Student: The target is an Rpn family recombination-promoting nuclease/putative transposase from an unclassified Nostoc, possibly just one domain: MIDHDRLFKELLSTFFIEFLDLFLPQVVSQIDRNSIQFLPQEVFTDVTSGEKKEIDLLAQCRFQQQDTCFLIHVENQSYTETAFAKRMFKYFGRLHEKYDLAIYPVVIFSFDEPKRPEPQNYRVTFGDFKVLEFQFAAIQLNRLNWRDFLTQPNPVAAALMAKMNI

The starting design is an 86-residue minibinder: DDDDEREELRRRLKELLDNPSTSFDEFRDAFRRFLDSGFDEPFRNVSGAEFEAVLDMLKGMSEEQRLIAFKYFALELFPDEFLDDQ

Structure prediction before any mutation:
């Protein structure tokens, strides 16, 4: 009955403000904290494989002092995947088409190895012509020192500490 | 012997993870026993200091909130021990 994806969603939906305070303070400073709504789980069919893909967490937020909304999309990636950045771009495309809103894409890399910095972008070019540069925020836990979080009680830091090293 | 004891502690901890009525104190105590059983995994680096730091970071939260965070911490430490029975 234990479902890792369900526990992740429960963790972040329960402590979403704490998550933003910890890793994305520049985002939390711009939102109306009372506007946060978690959207239903989205399932997209991968056109190439026909495989169904579920996003992990999607929140809708309003900018402070504005009626304008945007989305925060969070993925928990617990294994290495060569085409992960492309998959994040595919999700961005599907979400942007569906909601017509700005999207702040975030990944938590929660695997133990490798400790090298993971790519945070997906690019498409034709020679010198840059067609697309897609970027996302990455929180790579195995590059964080758990001791750096000891002085600030944060339940997200406590929960994620098992995958921190260094 | 020691392998049988660790397996019983693992099974008990998994039952507590699955039970929505588990109290935080009950889960914490079972997890502490599991850690203390001398479980020598090459990839386990939790010290007593790290375990106590997690508990300290969660103090002052509601029981439900502490369970949410602590269960996730425990699952991430030992995913192979607790996910394989699903």
């Amino acid at each position: 009955m234990i479902d890792h994806d369900r526990l992740f969603k429960e963790l972040l939906s329960t402590f979403f403000i704490e998550f933003l305070d910890l890793f994305l303070p520049q985002v939390v400073s711009q939102i109306d904290r009372n506007s946060i709504q978690f959207l239903p789980q989205e399932v997209f069919t991968d056109v190439t494989s026909g495989e169904k893909k579920e996003i992990d967490l999607l929140a809708q937020c309003r900018f402070q002092q504005q009626d304008t909304c945007f989305l925060i999309h969070v993925e928990n990636q617990s294994y290495t995947e060569t085409a992960f950045a492309k998959r994040m771009f595919k999700y961005f495309g599907r979400l942007h088409e569906k909601y017509d809103l700005a999207i702040y894409p975030v990944v938590i890399f929660s695997f133990d190895e490798p400790k090298r910095p993971e790519p945070q972008n997906y690019r498409v070019t034709f020679g010198d012509f840059k067609v697309l540069e897609f970027q996302f925020a990455a929180i790579q836990l195995n590059r964080l020192n758990w001791r750096d979080f000891l002085t600030q009680p944060n339940p997200v830091a406590a929960a994620l500490m098992a995958k921190m090293n260094i | 012997d020691d392998d049988d004891e660790r397996e019983e502690l693992r099974r008990r901890l998994k039952e507590l993870l699955d039970n929505p009525s588990t109290s935080f104190d009950e889960f914490r105590d079972a997890f502490r026993r599991f850690l203390d059983s001398g479980f020598d995994e090459p990839f386990r680096n939790v010290s007593g200091a790290e375990f106590e730091a997690v508990l300290d970071m969660l103090k002052g939260m509601s029981e439900e909130q502490r369970l949410i965070a602590f269960k996730y911490f425990a699952l991430e430490l030992f995913p192979d021990e607790f996910l394989d029975d699903q």

Where do they meet?

Tutor: The binder's helix 4 lies across target L7, F8, L11 and F15 and the stretch from P155 to K163. Helix 3 covers target W146, A158 and M161, while helix 1 touches target I2. All structures and binding outcomes here are computed, with nothing measured.

Student: Each step alters the binder and is compared with the running best. What do K14->R and D18->N do?

Tutor: Predicted affinity hardly moves, so the start remains the running best. In helix 1, R14 rests more fully against target I2, while N18 leaves I2 to hydrogen-bond with the target's M1 backbone. Extra contacts at a chain end may be worth little.

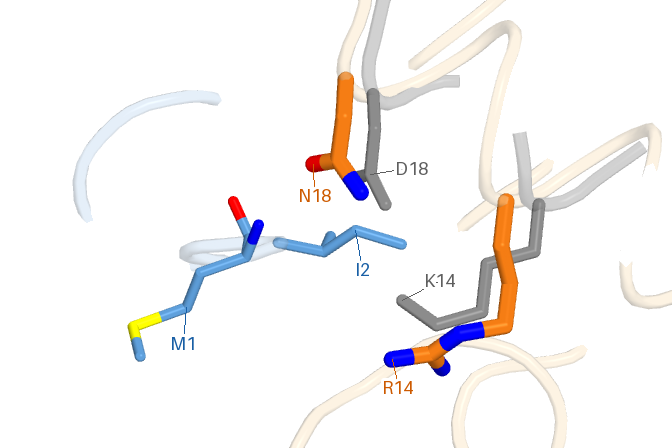
K14->R and D18->N beside target M1 and I2, with old side chains gray, new ones orange and target residues blue. Each close-up shows one of several predicted models, with close polar atoms joined by dashes; the description keeps to bonds found in a majority of the models.

Student: And D18->Y with I68->H?

Tutor: A large predicted loss, with no reliable docked arrangement. D18 touches target I2, while I68 in helix 4 nestles among target E10, L11, T14 and F15. Polar histidine may suit that partly greasy patch poorly, though the tyrosine could contribute.

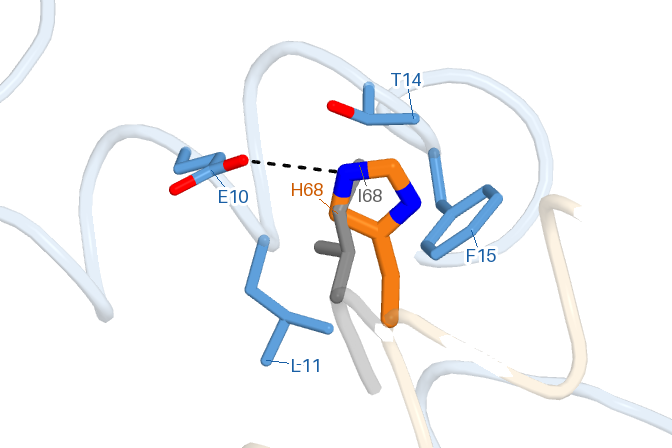
I68->H near target E10, L11, T14 and F15.

Student: What about M57->I and F73->T?

Tutor: They are predicted to destabilize the complex severely, leaving its geometry uncertain. M57 in helix 3 reaches target F149, P153, A157, A158 and M161, and F73 in helix 4 covers target A159, M161 and A162. Shorter, branched replacements probably cannot fill the same space.

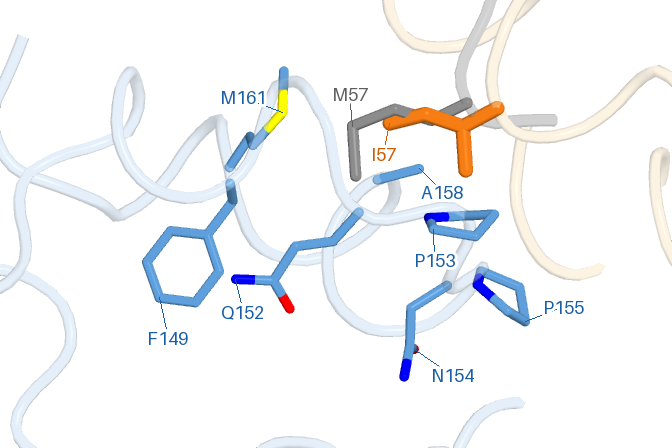
M57->I amid target F149, P153, A158 and M161.

Student: D18->S with F73->M?

Tutor: This variant is predicted to bind more weakly. S18 only grazes target I2. M73 keeps target A159 and M161 but loses A162, and binder E76 loses its backbone hydrogen bond to target K163. A flexible chain may cover this surface less well than a ring.

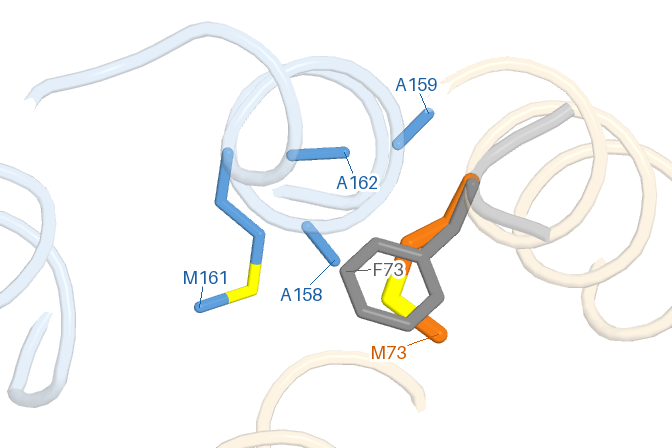
F73->M beside target A159, M161 and A162.

Student: How do M57->L and A69->F fare?

Tutor: Predicted affinity falls sharply. L57 shifts toward target N154 and P155, abandoning F149, A157, A158 and M161. In helix 4, A69 touches only target P155, whereas F69 adds F15, A158 and A159. Binder L58 and I68 lose contacts, however, suggesting that the ring wedges its neighbors away.

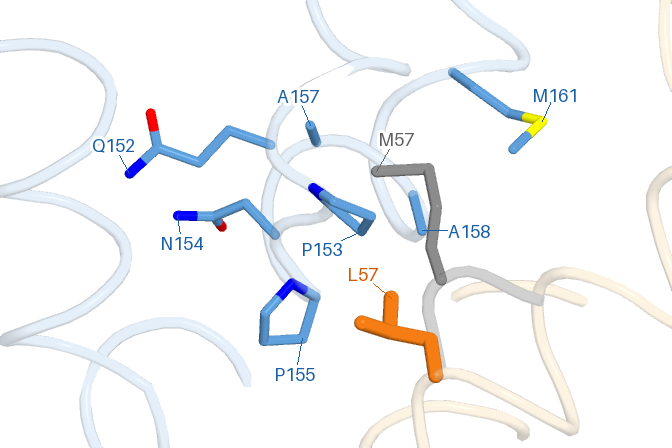
M57->L near target P153, N154, P155 and M161.

Student: M57->F with F82->M?

Tutor: The pair is expected to reduce affinity greatly. F57 keeps target A158 and M161 but trades F149 and A157 for L150, Q152 and N154, while binder L58 loses target P155. Tail residue 82 gives up only a faint touch on target I2, so I suspect the rigid ring at 57.

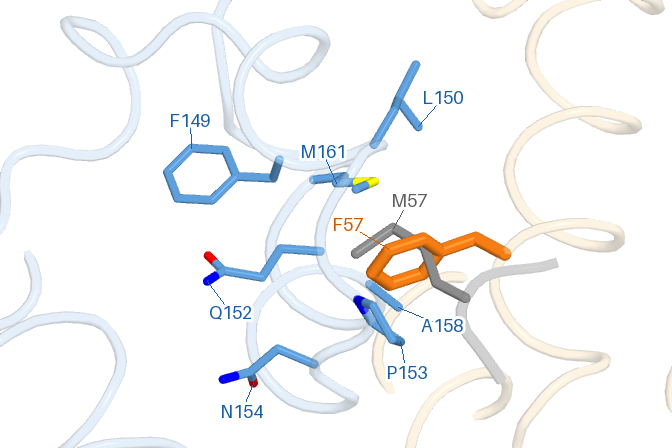
M57->F among target F149, L150, Q152, N154 and M161.

Student: What happens with I68->H and A69->G?

Tutor: The predicted loss is large, and no dependable binding mode emerges. Glycine removes the methyl group against target P155 and may loosen helix 4. Both H68 variants fare badly, hinting that target L11 and F15 prefer a nonpolar partner, although neither isolates that substitution.

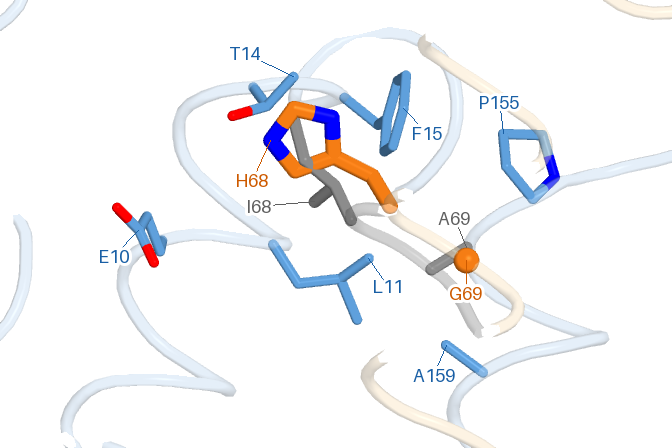
I68->H and A69->G near target L11, F15 and P155.

Student: L58->F and E76->Y?

Tutor: Predicted affinity falls. F58 in helix 3 keeps target A158 but loses P155. In helix 4, Y76 gives up glutamate's hydrogen bonds to target H4 and K163, reaching toward L7, F8 and L11 and bonding to the backbone there. Binder I68 loses target E10 and L11, so the added bulk may displace existing packing.

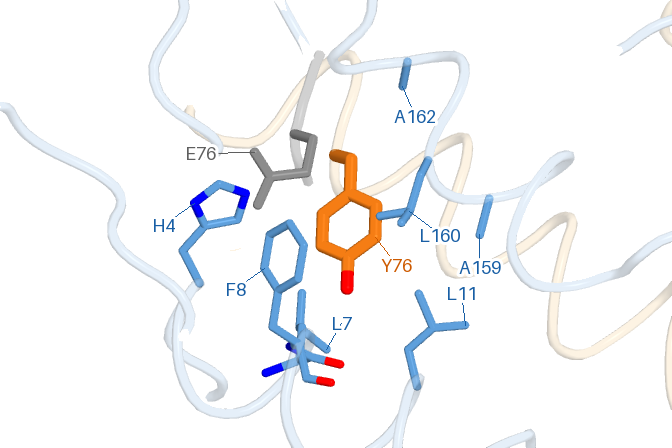
E76->Y among target H4, L7, F8, L11 and L160.

Student: And A69->F with F73->Y?

Tutor: They are predicted to destabilize the complex substantially. F69 again spreads over target F15, P155, A158 and A159, but Y73 only brushes the target, and binder M57 loses target F149, A157 and M161. Crowding at 69 or a poorly accommodated hydroxyl at 73 could be responsible.

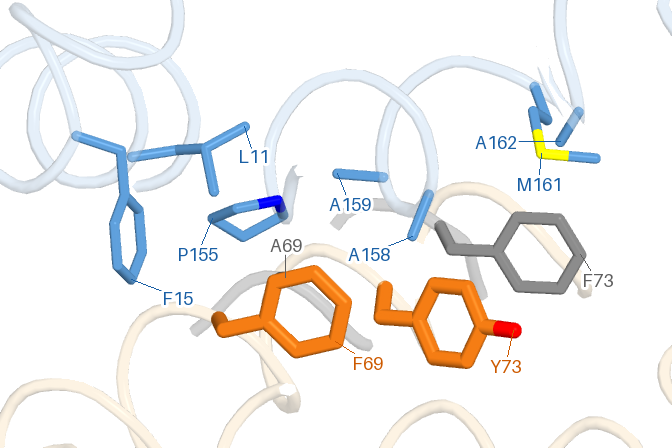
A69->F and F73->Y near target F15, P155, A159 and M161.

Student: D18->Q with K59->E?

Tutor: Predicted binding is essentially unchanged. Q18 keeps target I2 and adds M1. Loop residue 59 makes no lasting contact with either charge, which may explain why the reversal is tolerated.

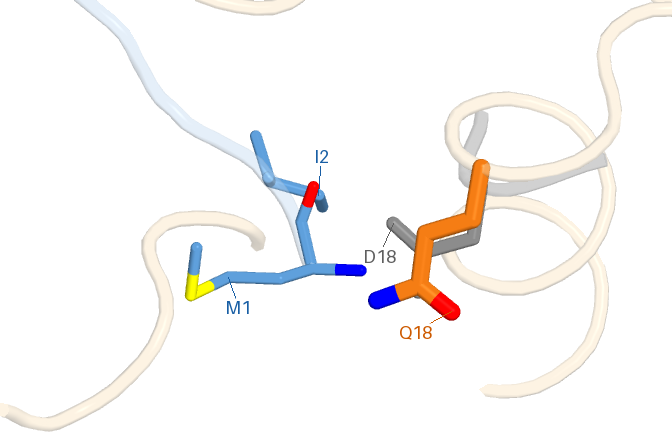
D18->Q beside target M1 and I2.

Student: What about M61->L and E76->L?

Tutor: A predicted gain, and this becomes the running best. L61, in the loop before helix 4, adds target F15 to P155. L76 loses target H4 but lies against L160 and keeps the backbone hydrogen bond to K163. Leucine plausibly fits these hydrophobic surroundings without tyrosine's bulk, though either substitution could drive the gain.

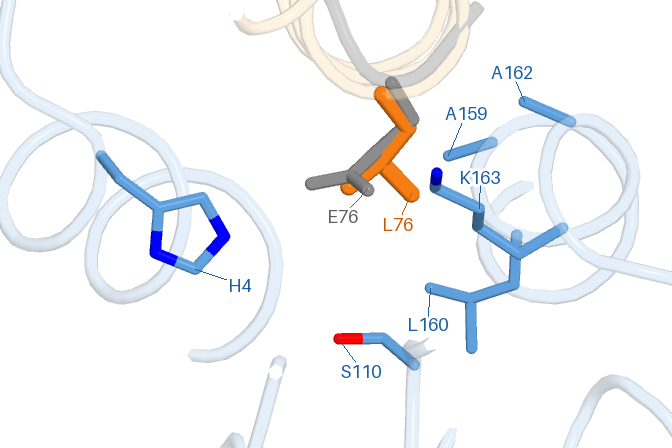
E76->L near target H4, L160 and K163.

Student: On that background, E50->K and Q65->E?

Tutor: The design is predicted to bind more tightly, and both carry forward. K50 in helix 3 still lies against target W146 and M161, but adds hydrogen bonds to the backbone of M161, A162 and M164. Its positive tip probably caps the carbonyls ending that target helix, which glutamate cannot do. Residue 65 in helix 4 touches target F15 either way.

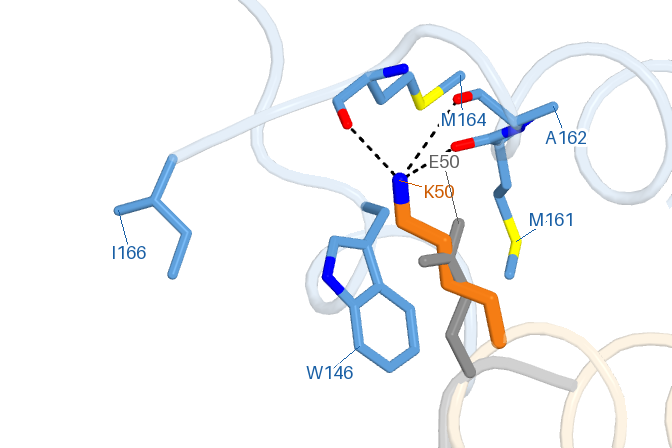
E50->K beside target W146, M161, A162 and M164.

Student: F82->I with L83->G?

Tutor: These are expected to enhance affinity, and they join the running best. The contacts don't explain why. In the tail, I82 skims target I2 much as phenylalanine does, G83 gives up target H4, and helix 1 loses contacts near the target's N-terminus.

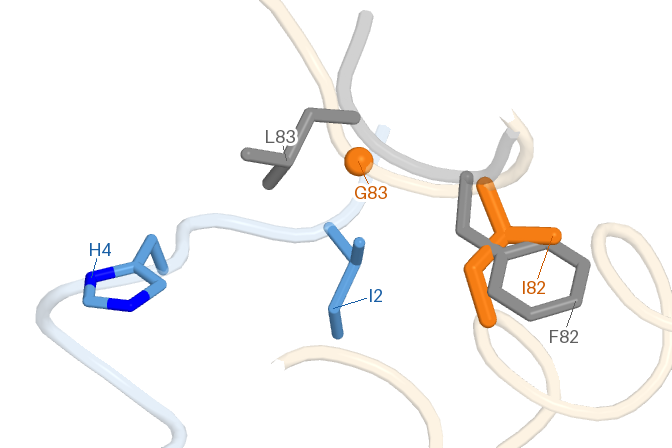
F82->I and L83->G near target I2 and H4.

Student: How about K50->Q and L75->F?

Tutor: A predicted loss. Q50 keeps the packing and the hydrogen bond to target M161, but loses those to A162 and M164. F75 in helix 4 adds target I2 to H4 and L7. This fits the idea that lysine makes the better cap, without excluding a cost from F75.

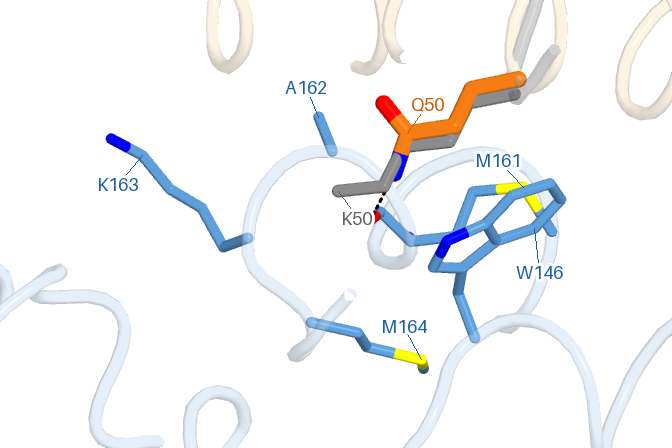
K50->Q beside target W146, M161, A162 and M164.

Student: V54->L with A69->W?

Tutor: Predicted affinity falls steeply, and the binder has no convincing placement. V54 in helix 3 rests on target A158, and A69 sits just off target L11, F15, P155 and A159. Tryptophan is probably too large for that gap, and leucine may add crowding.

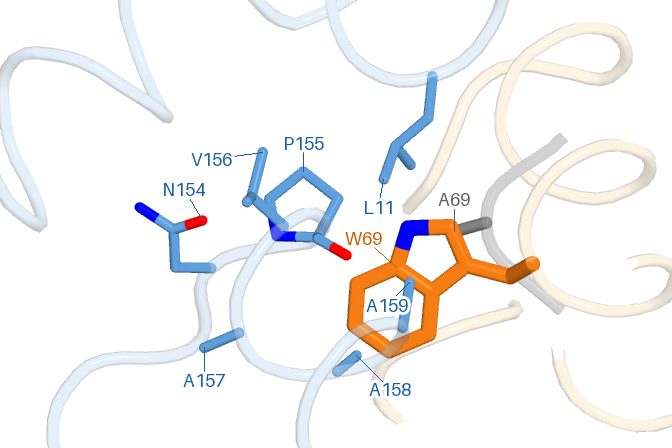
A69->W, overlaid on the earlier design's pose, near target L11, P155 and A159.

Student: L58->F and F73->Q?

Tutor: This variant is predicted to bind far more weakly. F58 again loses target P155, Q73 loses target A162, and binder Y72 slips off target L160. A polar amide seems a poor cover for the target's alanines, though F58 may share the blame.

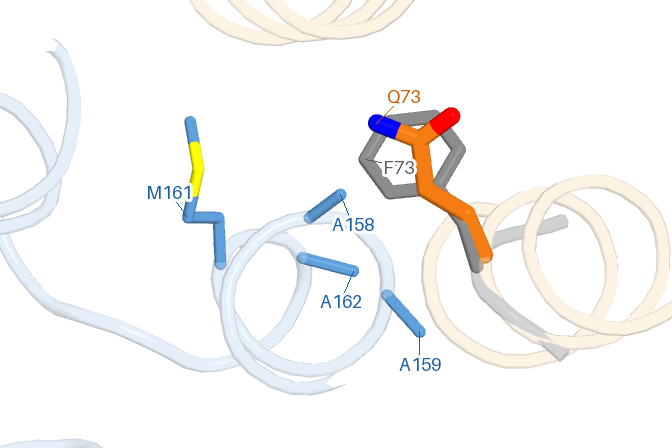
F73->Q near target A159, M161 and A162.

Student: V46->A with D84->S?

Tutor: There is no appreciable predicted change, so neither is kept. A46 in helix 3 loses a glancing contact with target W146, and S84 in the tail keeps target M1 but loses I2. Both appear peripheral.

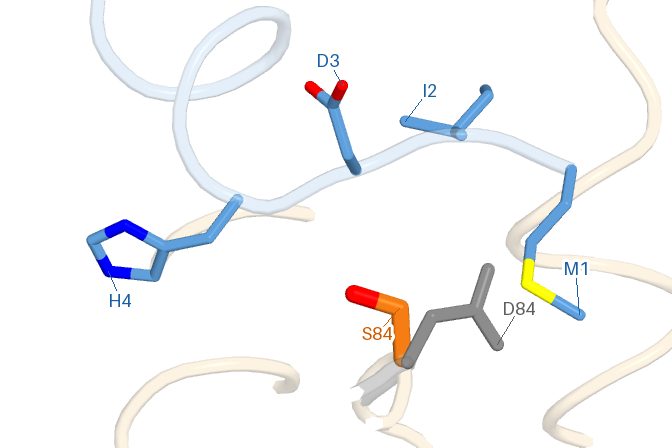
D84->S near target M1 and I2.

Student: And A53->W with Y72->L?

Tutor: Predicted affinity stays about level, and the running best stands. L72 in helix 4 keeps target L7, F8, L11 and A159, but loses L160 and tyrosine's hydrogen bonds to target H4 and N76. W53 in helix 3 settles against target W146 and L150. Either those bonds matter little or the new packing compensates.

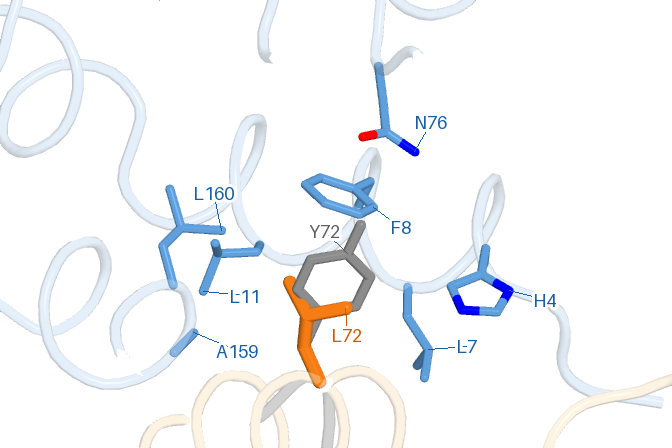
Y72->L among target H4, L7, F8, L11, N76 and L160.

Student: Which design is best overall?

Tutor: The one carrying E50->K, M61->L, Q65->E, E76->L, F82->I and L83->G. It has a confidently modelled interface and is predicted to bind far more tightly than the start: DDDDEREELRRRLKELLDNPSTSFDEFRDAFRRFLDSGFDEPFRNVSGAKFEAVLDMLKGLSEEERLIAFKYFALLLFPDEIGDDQ

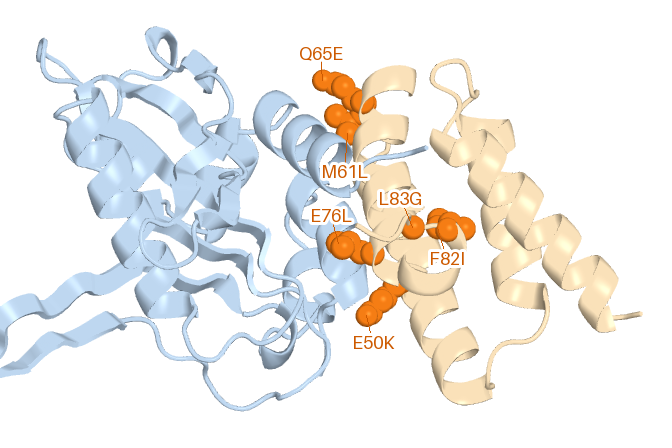
The final complex, with the target pale blue, the binder pale orange and side chains that differ from the start as orange spheres.

Student: What does this target want from a binder?

Tutor: Since the substitutions come in pairs, individual preferences are inferences. The predictions favor a closely fitted hydrophobic face: methionine at 57 and leucine at 58 around target A158, leucine at 61 and isoleucine at 68 against target F15, phenylalanine at 73 over target A159 and A162, and leucine at 76 against target L160. Position 72 takes tyrosine against target L7, F8 and L11, or leucine when accompanied by W53. At the rim, lysine at 50 is favored for bonding to the target backbone.

The predictions argue against aromatic rings at 57, 58 and 69, branched replacements for M57, and polar side chains at 68 and 73. Alanine remains the safest choice at 69. Above all, they favor preserving the fit of helices 3 and 4, since a bigger side chain can gain contacts while its neighbors lose theirs.